Q: The target is a GAF domain-containing protein with this sequence: MFEVENYSGNSEKDYELLLKQLQALIEDENDSTANLANASSLLNEFLKEVNWVGFYLYKEEQLILGPFQGKPACVRIPYGKGVCGTAIADGTVQRVEDVHQFPGHIACDAASQSEIVVPLYKDGEIFGVLDIDAPVKGRFSEVDEKYLKQFCDILIQYV

The starting design, a 65-residue minibinder, has this one: SPRSPGQQAADERTARAVVERALRRLHEKGGMPILALVIAKEELRARGVPSELGLRFWQEILAAQ

Structure prediction before any mutation:
Amino acid sequence: MFEVENYSGNSEKDYELLLKQLQALIEDENDSTANLANASSLLNEFLKEVNWVGFYLYKEEQLILGPFQGKPACVRIPYGKGVCGTAIADGTVQRVEDVHQFPGHIACDAASQSEIVVPLYKDGEIFGVLDIDAPVKGRFSEVDEKYLKQFCDILIQYV
Amino acid sequence: SPRSPGQQAADERTARAVVERALRRLHEKGGMPILALVIAKEELRARGVPSELGLRFWQEILAAQ
Repeated sequence: MFEVENYSGNSEKDYELLLKQLQALIEDENDSTANLANASSLLNEFLKEVNWVGFYLYKEEQLILGPFQGKPACVRIPYGKGVCGTAIADGTVQRVEDVHQFPGHIACDAASQSEIVVPLYKDGEIFGVLDIDAPVKGRFSEVDEKYLKQFCDILIQYV
Repeated sequence: SPRSPGQQAADERTARAVVERALRRLHEKGGMPILALVIAKEELRARGVPSELGLRFWQEILAAQ
């Protein structure tokens, strides 16, 4: 098992290293499933205090479970429903401090208390979402949002 | 221009050596193997060696351990 060492303890600097690691890992691989699987694994190793990191892919007019790290999850999320469905319907990042205060939240894991969802678009088309849950409220900050968007901007080039 | 068989063999030898060195140096410092991939690819690009050989040998060397 690889250790997560050499991070400086500065969240922005650590994120910058994460982005380089992602690029190096996926840029020479052509398979979307492999790149999404490795991206979820890399991000799960990097983030502290998260309990689910993964992707839902837009197919059949809904979000269907893609590669992830964590406990078994909901397989299908309707467009416009839950935090993930809202992110793709609105085309915006959903950074939710308390999932139990989010109207229409779909509770796939009772341990989740906060969530961030980044919508993914490829060539102007809905591709899916990056979805990350945490077992504490308010886990995700503006810094997390900034760098997770950049993470997704890199990732989408190779899927 | 496509690489000749001789150039490809030389590139492969170079890439393997670069990756092995990066992994050894990171191991000695307690560093993450993925950082060795980053460093190796930067060096391969600087030498004009295809960076995909970095990923290939990084995977091969780790799998052999």

What is the site like?

A: It combines the target's N-terminal loop, Met1 to Tyr7, with a helix bearing Leu17, Lys20, Gln21, Ala24, Leu25 and Glu27. Asp28 and Glu29 follow in a loop, giving the site an acidic edge. All the structures and binding outcomes here are predicted, and none is measured.

Q: The first mutant is K41V, in the binder's second helix. What happens when lysine becomes valine?

A: The starting design has no reliable placement on the target, so Lys41 has no assignable partners. Computed binding goes down. The mutant cannot be placed either, which leaves no contacts to explain the drop.

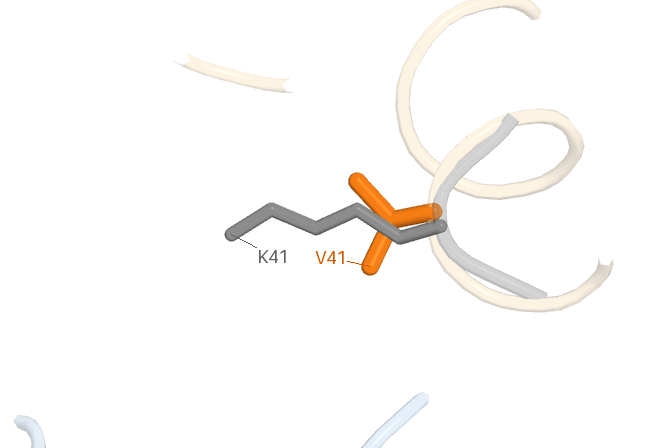
K41V is shown with the old binder laid onto the new pose, the old side chain gray and the new one orange; target residues, blue in other close-ups, are too distant to appear. The close-ups each come from a single predicted structure, whose polar contacts are dashed; the text counts only contacts that most of the models share.

Q: What about P33L, near the beginning of that helix?

A: The partners of the binder's Pro33 are likewise unknown. The mutation is predicted to be tolerated, and the pose stays uncertain. Leucine lifts proline's backbone constraint to no evident benefit, so it is not kept.

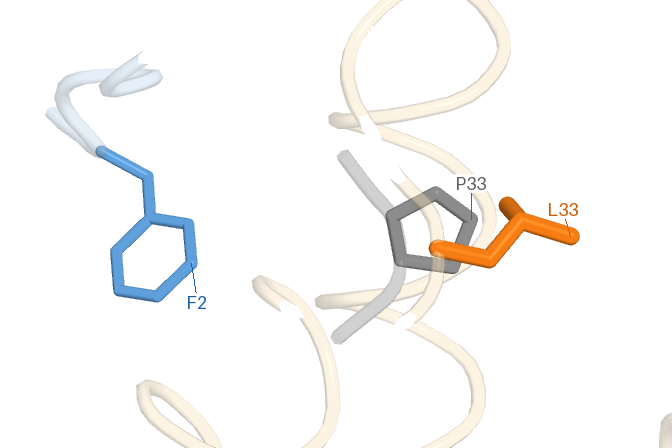
P33L is shown beside the target's Phe2.

Q: How does a large aromatic side chain fare in K41W?

A: The binder's Lys41 again has no dependable contacts for comparison. Tryptophan is predicted to be damaging, and no clear pose emerges. Since both a small and a large hydrophobic replacement do worse, lysine's charge or flexibility may matter.

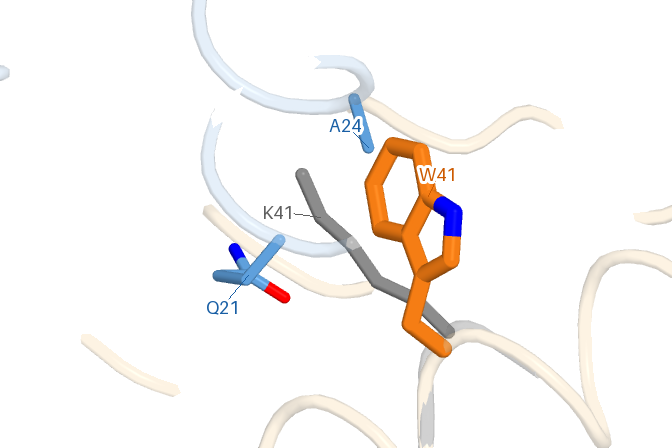
K41W is shown near the target's Gln21 and Ala24, with the old binder laid onto the new pose.

Q: E52R reverses a charge in the binder's third helix. What does that do?

A: What Glu52 touches cannot be said. With arginine, computed binding goes up, and this mutant becomes the parent sequence, the one that further mutations are made in and compared with. The binder now has a defined pose, with Arg52 against the target's Asp28. A positive side chain probably suits this acidic edge, where glutamate could be repelled, although no salt bridge is modelled for Arg52.

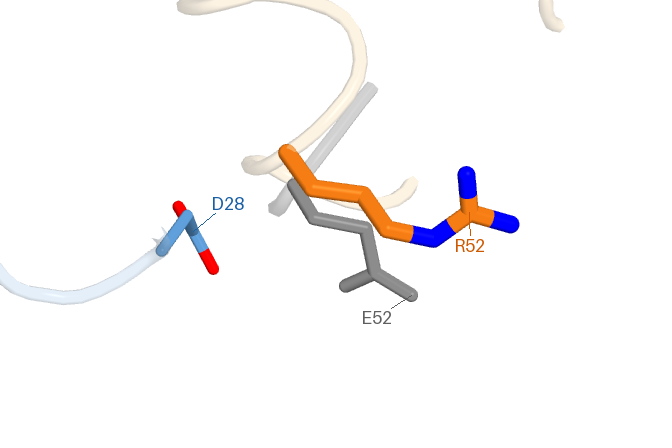
E52R is shown with the target's Asp28.

Q: Back in the second helix, what is the effect of V38L?

A: The binder's Val38 rests against Lys20 and Gln21 on the target helix. Leucine sends computed binding down, and the pose becomes uncertain again. Its extra length may be hard to fit where the helices meet.

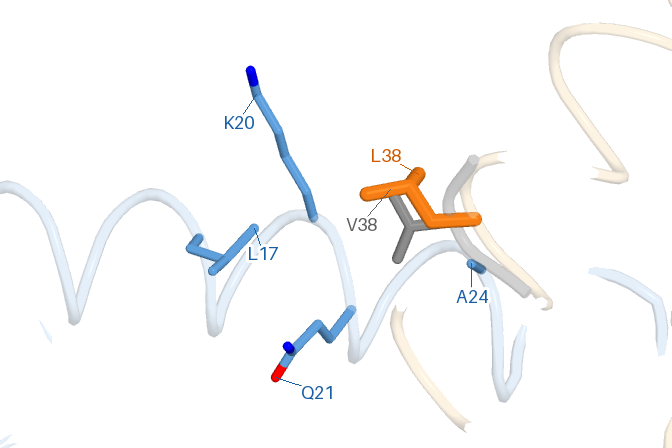
V38L is shown among the target's Leu17, Lys20, Gln21 and Ala24.

Q: And I39M, one position along?

A: The binder's Ile39 lies against Phe2 and Val4 in the target's N-terminal loop. Methionine is predicted to be severely damaging, leaving no trustworthy pose. Both side chains are hydrophobic, so shape is the likely issue: branched isoleucine may give the loop a firmer surface than flexible methionine does.

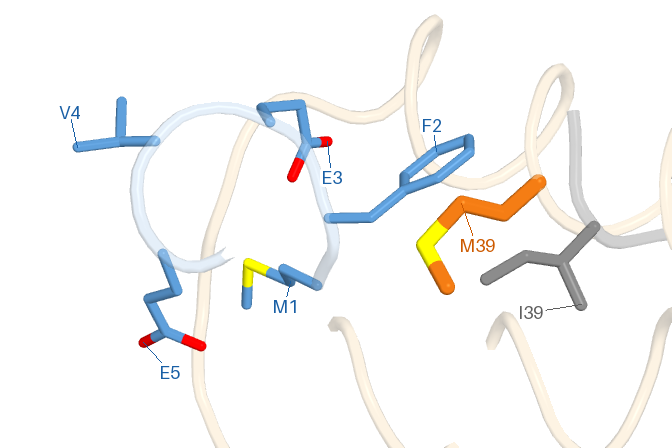
I39M is shown alongside the target's Met1 through Glu5.

Q: L37F puts a ring on the same helix. How does it compare?

A: The binder's Leu37 meets the target's Ala24 and Leu25, a small hydrophobic patch. Computed binding goes down sharply. The mutant has no reliable placement, perhaps because the rigid ring is too bulky for that space.

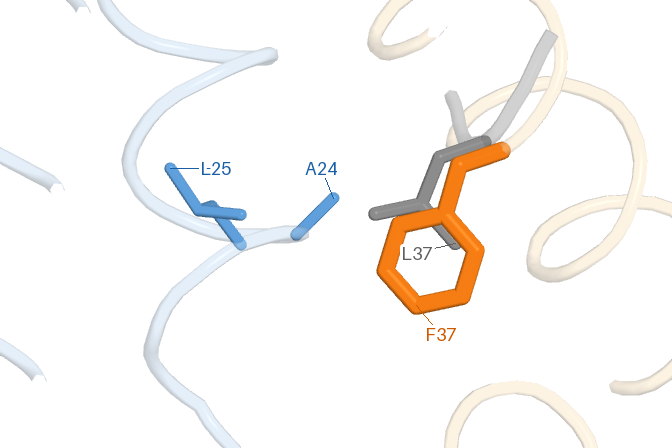
L37F is shown with the target's Ala24 and Leu25.

Q: What does R25T do in the binder's first helix?

A: Arg25 only grazes the target's Phe2 and Val4 in this parent sequence. Computed binding is about unchanged. Threonine makes no lasting contact, and there was apparently little to lose. Arginine stays.

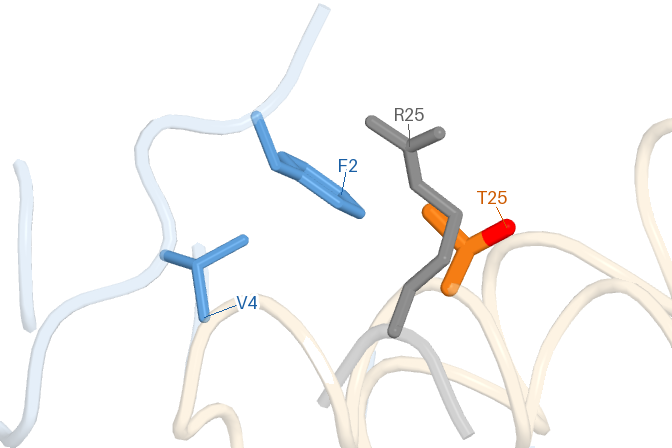
R25T is shown near the target's Phe2 and Val4.

Q: What does the binder's Lys41 touch in the current pose, and what happens with K41I?

A: It lies against the target's Ala24, hydrogen-bonds to that residue's backbone, and forms salt bridges with Glu27 and Asp28. Isoleucine is predicted to be damaging, and the pose is no longer clear. Like valine and tryptophan, it lacks the charged amine behind those polar interactions, a plausible common cause.

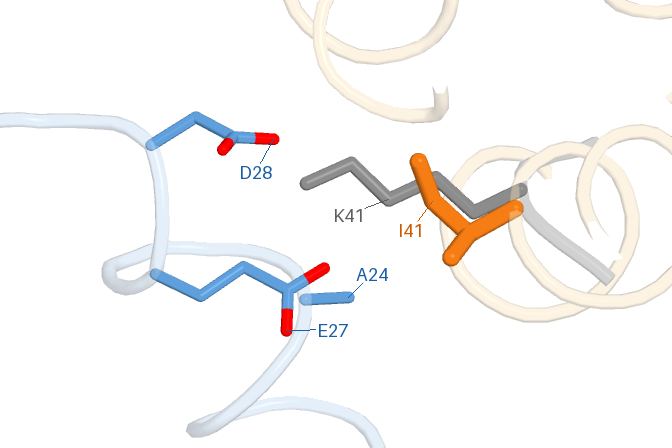
K41I is shown with the target's Ala24, Glu27 and Asp28.

Q: L26Q makes a first-helix position polar. What follows?

A: The binder's Leu26 contacts the target's Val4. The mutation is predicted to be advantageous, so the parent sequence becomes E52R+L26Q. Gln26 merely brushes the target's Asn6, which does not explain the gain by itself. A polar side chain may simply be better suited to a partly exposed spot beside the loop.

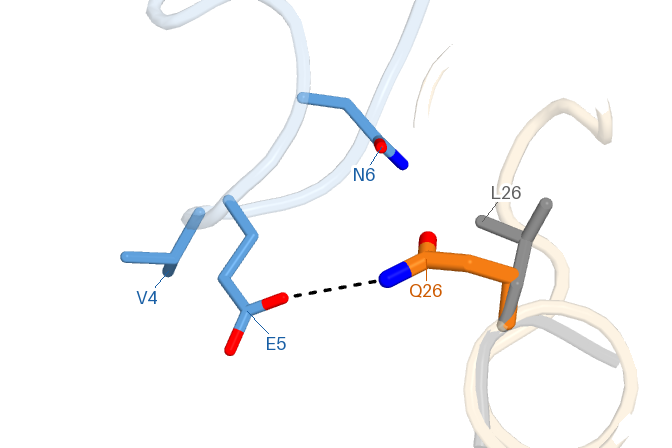
L26Q is shown beside the target's Val4, Glu5 and Asn6.

Q: How about shortening a third-helix side chain with L55V?

A: The binder's Leu55 leans on the target's Asp28. Valine takes computed binding a long way down, with no dependable pose. It may fall short of the target, and its branching next to the backbone is also less favorable in a helix.

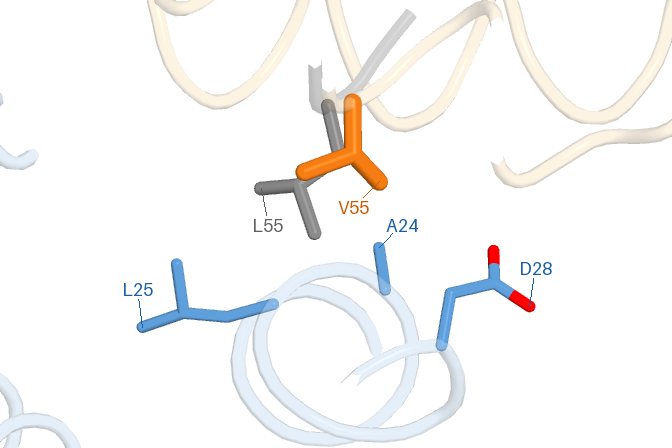
L55V is shown with the target's Ala24, Leu25 and Asp28.

Q: L35N places a small amide in the second helix. How does that turn out?

A: The binder's Leu35 sits between the target's loop and helix, touching Asn6, Leu17 and Gln21. Computed binding goes up greatly, and L35N joins the parent sequence. Asn35 hydrogen-bonds to the target's Asn6 and Gln21 while resting against Val4.

Elsewhere, the binder's Arg25 now meets the target's Met1, its Lys29 hydrogen-bonds to the backbone of the target's Val4, and its Ile39 picks up contact with the target's Phe2. The likely reason is that asparagine satisfies polar groups that leucine could only cover, holding the loop where other binder residues can reach it.

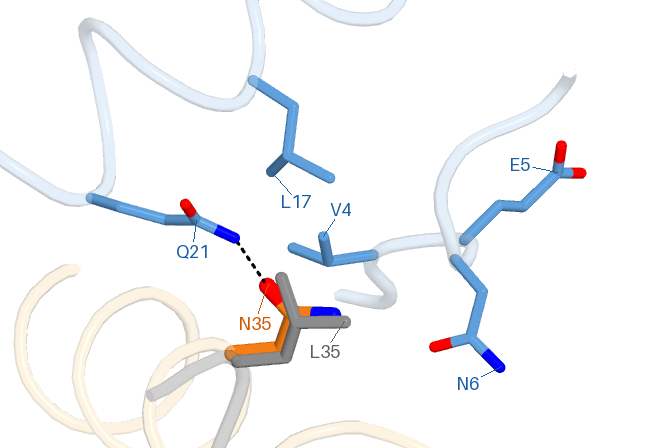
L35N is shown among the target's Val4, Glu5, Asn6, Leu17 and Gln21.

Q: In that background, what does L37V do?

A: The binder's Leu37 still covers the target's Ala24 and Leu25. Valine is predicted to be highly damaging. It scarcely reaches Ala24, while the binder's Asn35 loses the target's Val4 and Asn6, and its Leu55 loses Asp28. The binder's Gln26 and Lys29 gain contact with the target's Val4, and Lys29 with Asn6 too, evidently without compensating. Taken with phenylalanine, this suggests that the patch needs a close match in size.

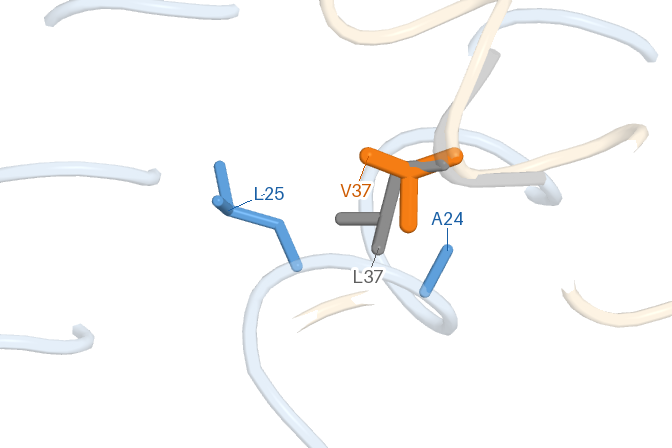
L37V is shown facing the target's Ala24 and Leu25.

Q: And L37K, with a longer, charged side chain?

A: It replaces the same leucine on the target's Ala24 and Leu25. Computed binding goes down steeply, and the binder cannot be placed with confidence. Despite the acidic edge nearby, burying a charge against this nonpolar patch is probably costly.

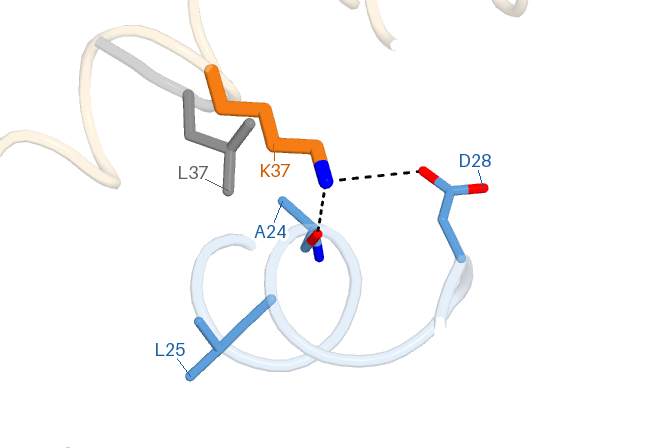
L37K is shown with the target's Ala24, Leu25 and Asp28.

Q: What happens with an acid at binder position 35, in N35E?

A: Asn35 links the target's Asn6 and Gln21 through hydrogen bonds and touches Val4. The mutation is predicted to be very damaging. The pose shifts, leaving Glu35 in faint contact with Gln21. The binder's Arg25, Lys29 and Met32 lose their respective interactions with the target's Met1, Val4 and Tyr7. Glutamate is longer, and its charged side chain cannot donate a hydrogen bond, so it probably cannot sustain the link.

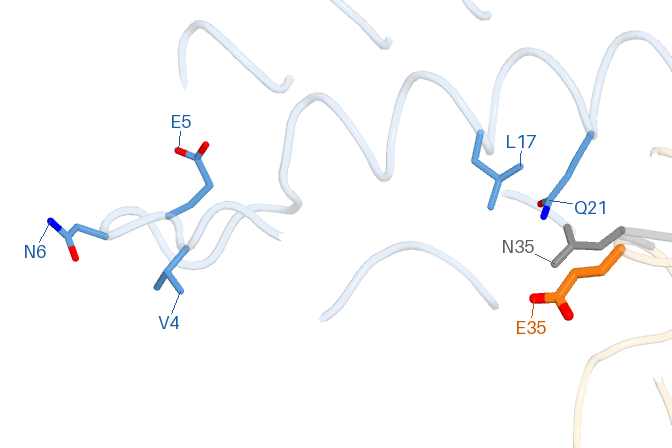
N35E is shown with the target's Val4, Glu5, Asn6, Leu17 and Gln21.

Q: N35Q keeps the amide and adds a methylene. What is the result?

A: The starting point is again Asn35 touching the target's Val4 and bonding to Asn6 and Gln21. Computed binding goes down, though less than with glutamate. Gln35 keeps only the bond to Gln21. The binder also loses Arg25's contact with the target's Met1, Lys29's bond to Val4 and Ile39's contact with Phe2. The amide seems to suit the site, but engaging both loop and helix appears to require asparagine's length.

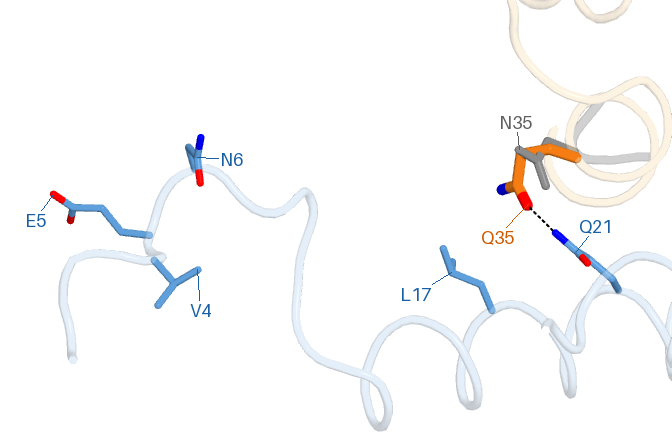
N35Q is shown amid the target's Val4, Glu5, Asn6, Leu17 and Gln21.

Q: Further along the second helix, how does E42Y fare?

A: The binder's Glu42 lies against the target's Phe2. Tyrosine is predicted to be tolerated, and it is not carried forward. It also contacts Phe2, but the binder's Glu43 and Ala46 lose that ring, and its Ile39 loses the target's Glu3. Any benefit from the aromatic pairing may be offset by those losses.

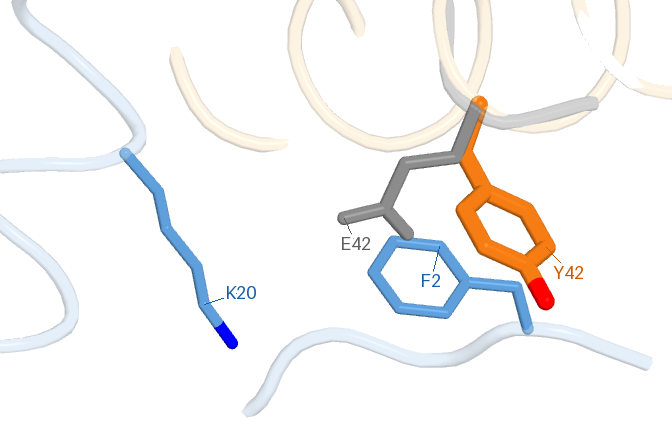
E42Y is shown with the target's Phe2 and Lys20.

Q: What about R25L, in the first helix?

A: The binder's Arg25 now touches the target's Met1 and forms a salt bridge with Glu3. Computed binding holds roughly level, so the parent sequence is unchanged. Leucine finds no consistent partner. As with threonine earlier, the arginine seems dispensable, perhaps because contacts with the exposed end of a chain contribute little.

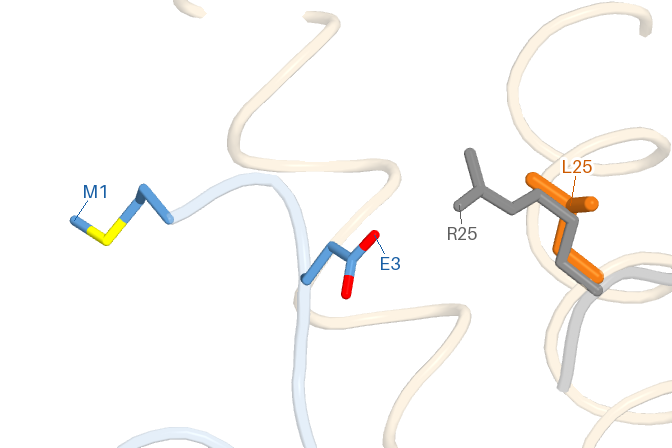
R25L is shown near the target's Met1 and Glu3.

Q: K41N offers a polar but neutral replacement for lysine. What does it do?

A: The binder's Lys41 still rests on the target's Ala24, bonds to its backbone and pairs with Glu27 and Asp28. Asparagine is predicted to be strongly damaging. It makes only glancing contact with Ala24 and Glu27. Polarity alone appears insufficient, and every replacement here points to a need for lysine's reach and positive charge.

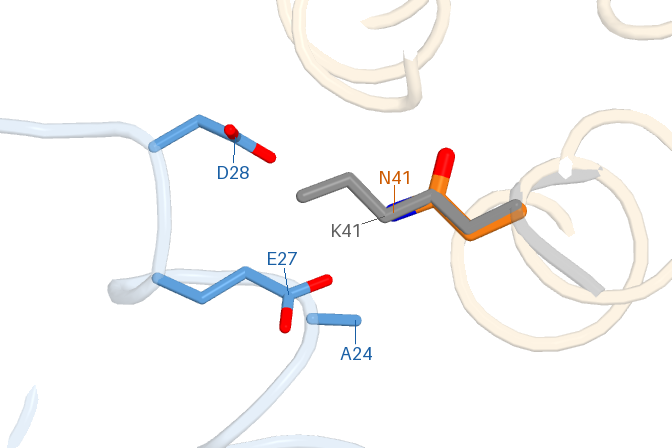
K41N is shown beside the target's Ala24, Glu27 and Asp28.

Q: Which design comes out best overall?

A: It is L26Q+L35N+E52R, whose computed binding is far above that of the start. Its sequence is: SPRSPGQQAADERTARAVVERALRRQHEKGGMPINALVIAKEELRARGVPSRLGLRFWQEILAAQ

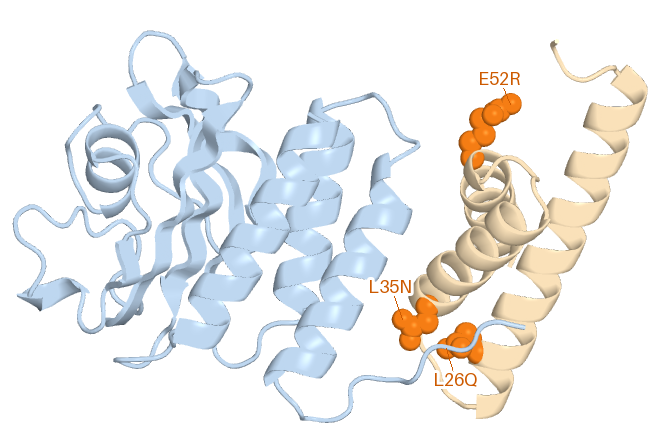
The whole final complex is shown with the target pale blue, the binder pale orange and the side chains of L26Q+L35N+E52R as orange spheres.

Q: What does this target want from a binder?

A: The predictions favor an interface carried by the binder's second helix. Asn35 supplies a short, neutral amide between the target's Asn6 and Gln21. Closely fitted hydrophobic side chains follow it: Leu37 on the target's Ala24 and Leu25, Val38 on Lys20 and Gln21, and Ile39 on Phe2 through Val4.

At the target's acidic edge, they favor the binder's long, positive Lys41 reaching Glu27 and Asp28, with Leu55 against Asp28 and arginine preferred to glutamate at position 52. Glutamine is preferred to leucine at binder position 26, for less clear reasons. Binder positions 25 and 42 accept the replacements tried, as does 33, though only in a design with no clear pose.

They argue against removing the charge at binder position 41, putting a longer, acidic or hydrophobic residue at 35, or adding charge at 37. Even conservative hydrophobic swaps at 37, 38, 39 and 55 lower computed binding, so shape appears to matter there as much as chemical class.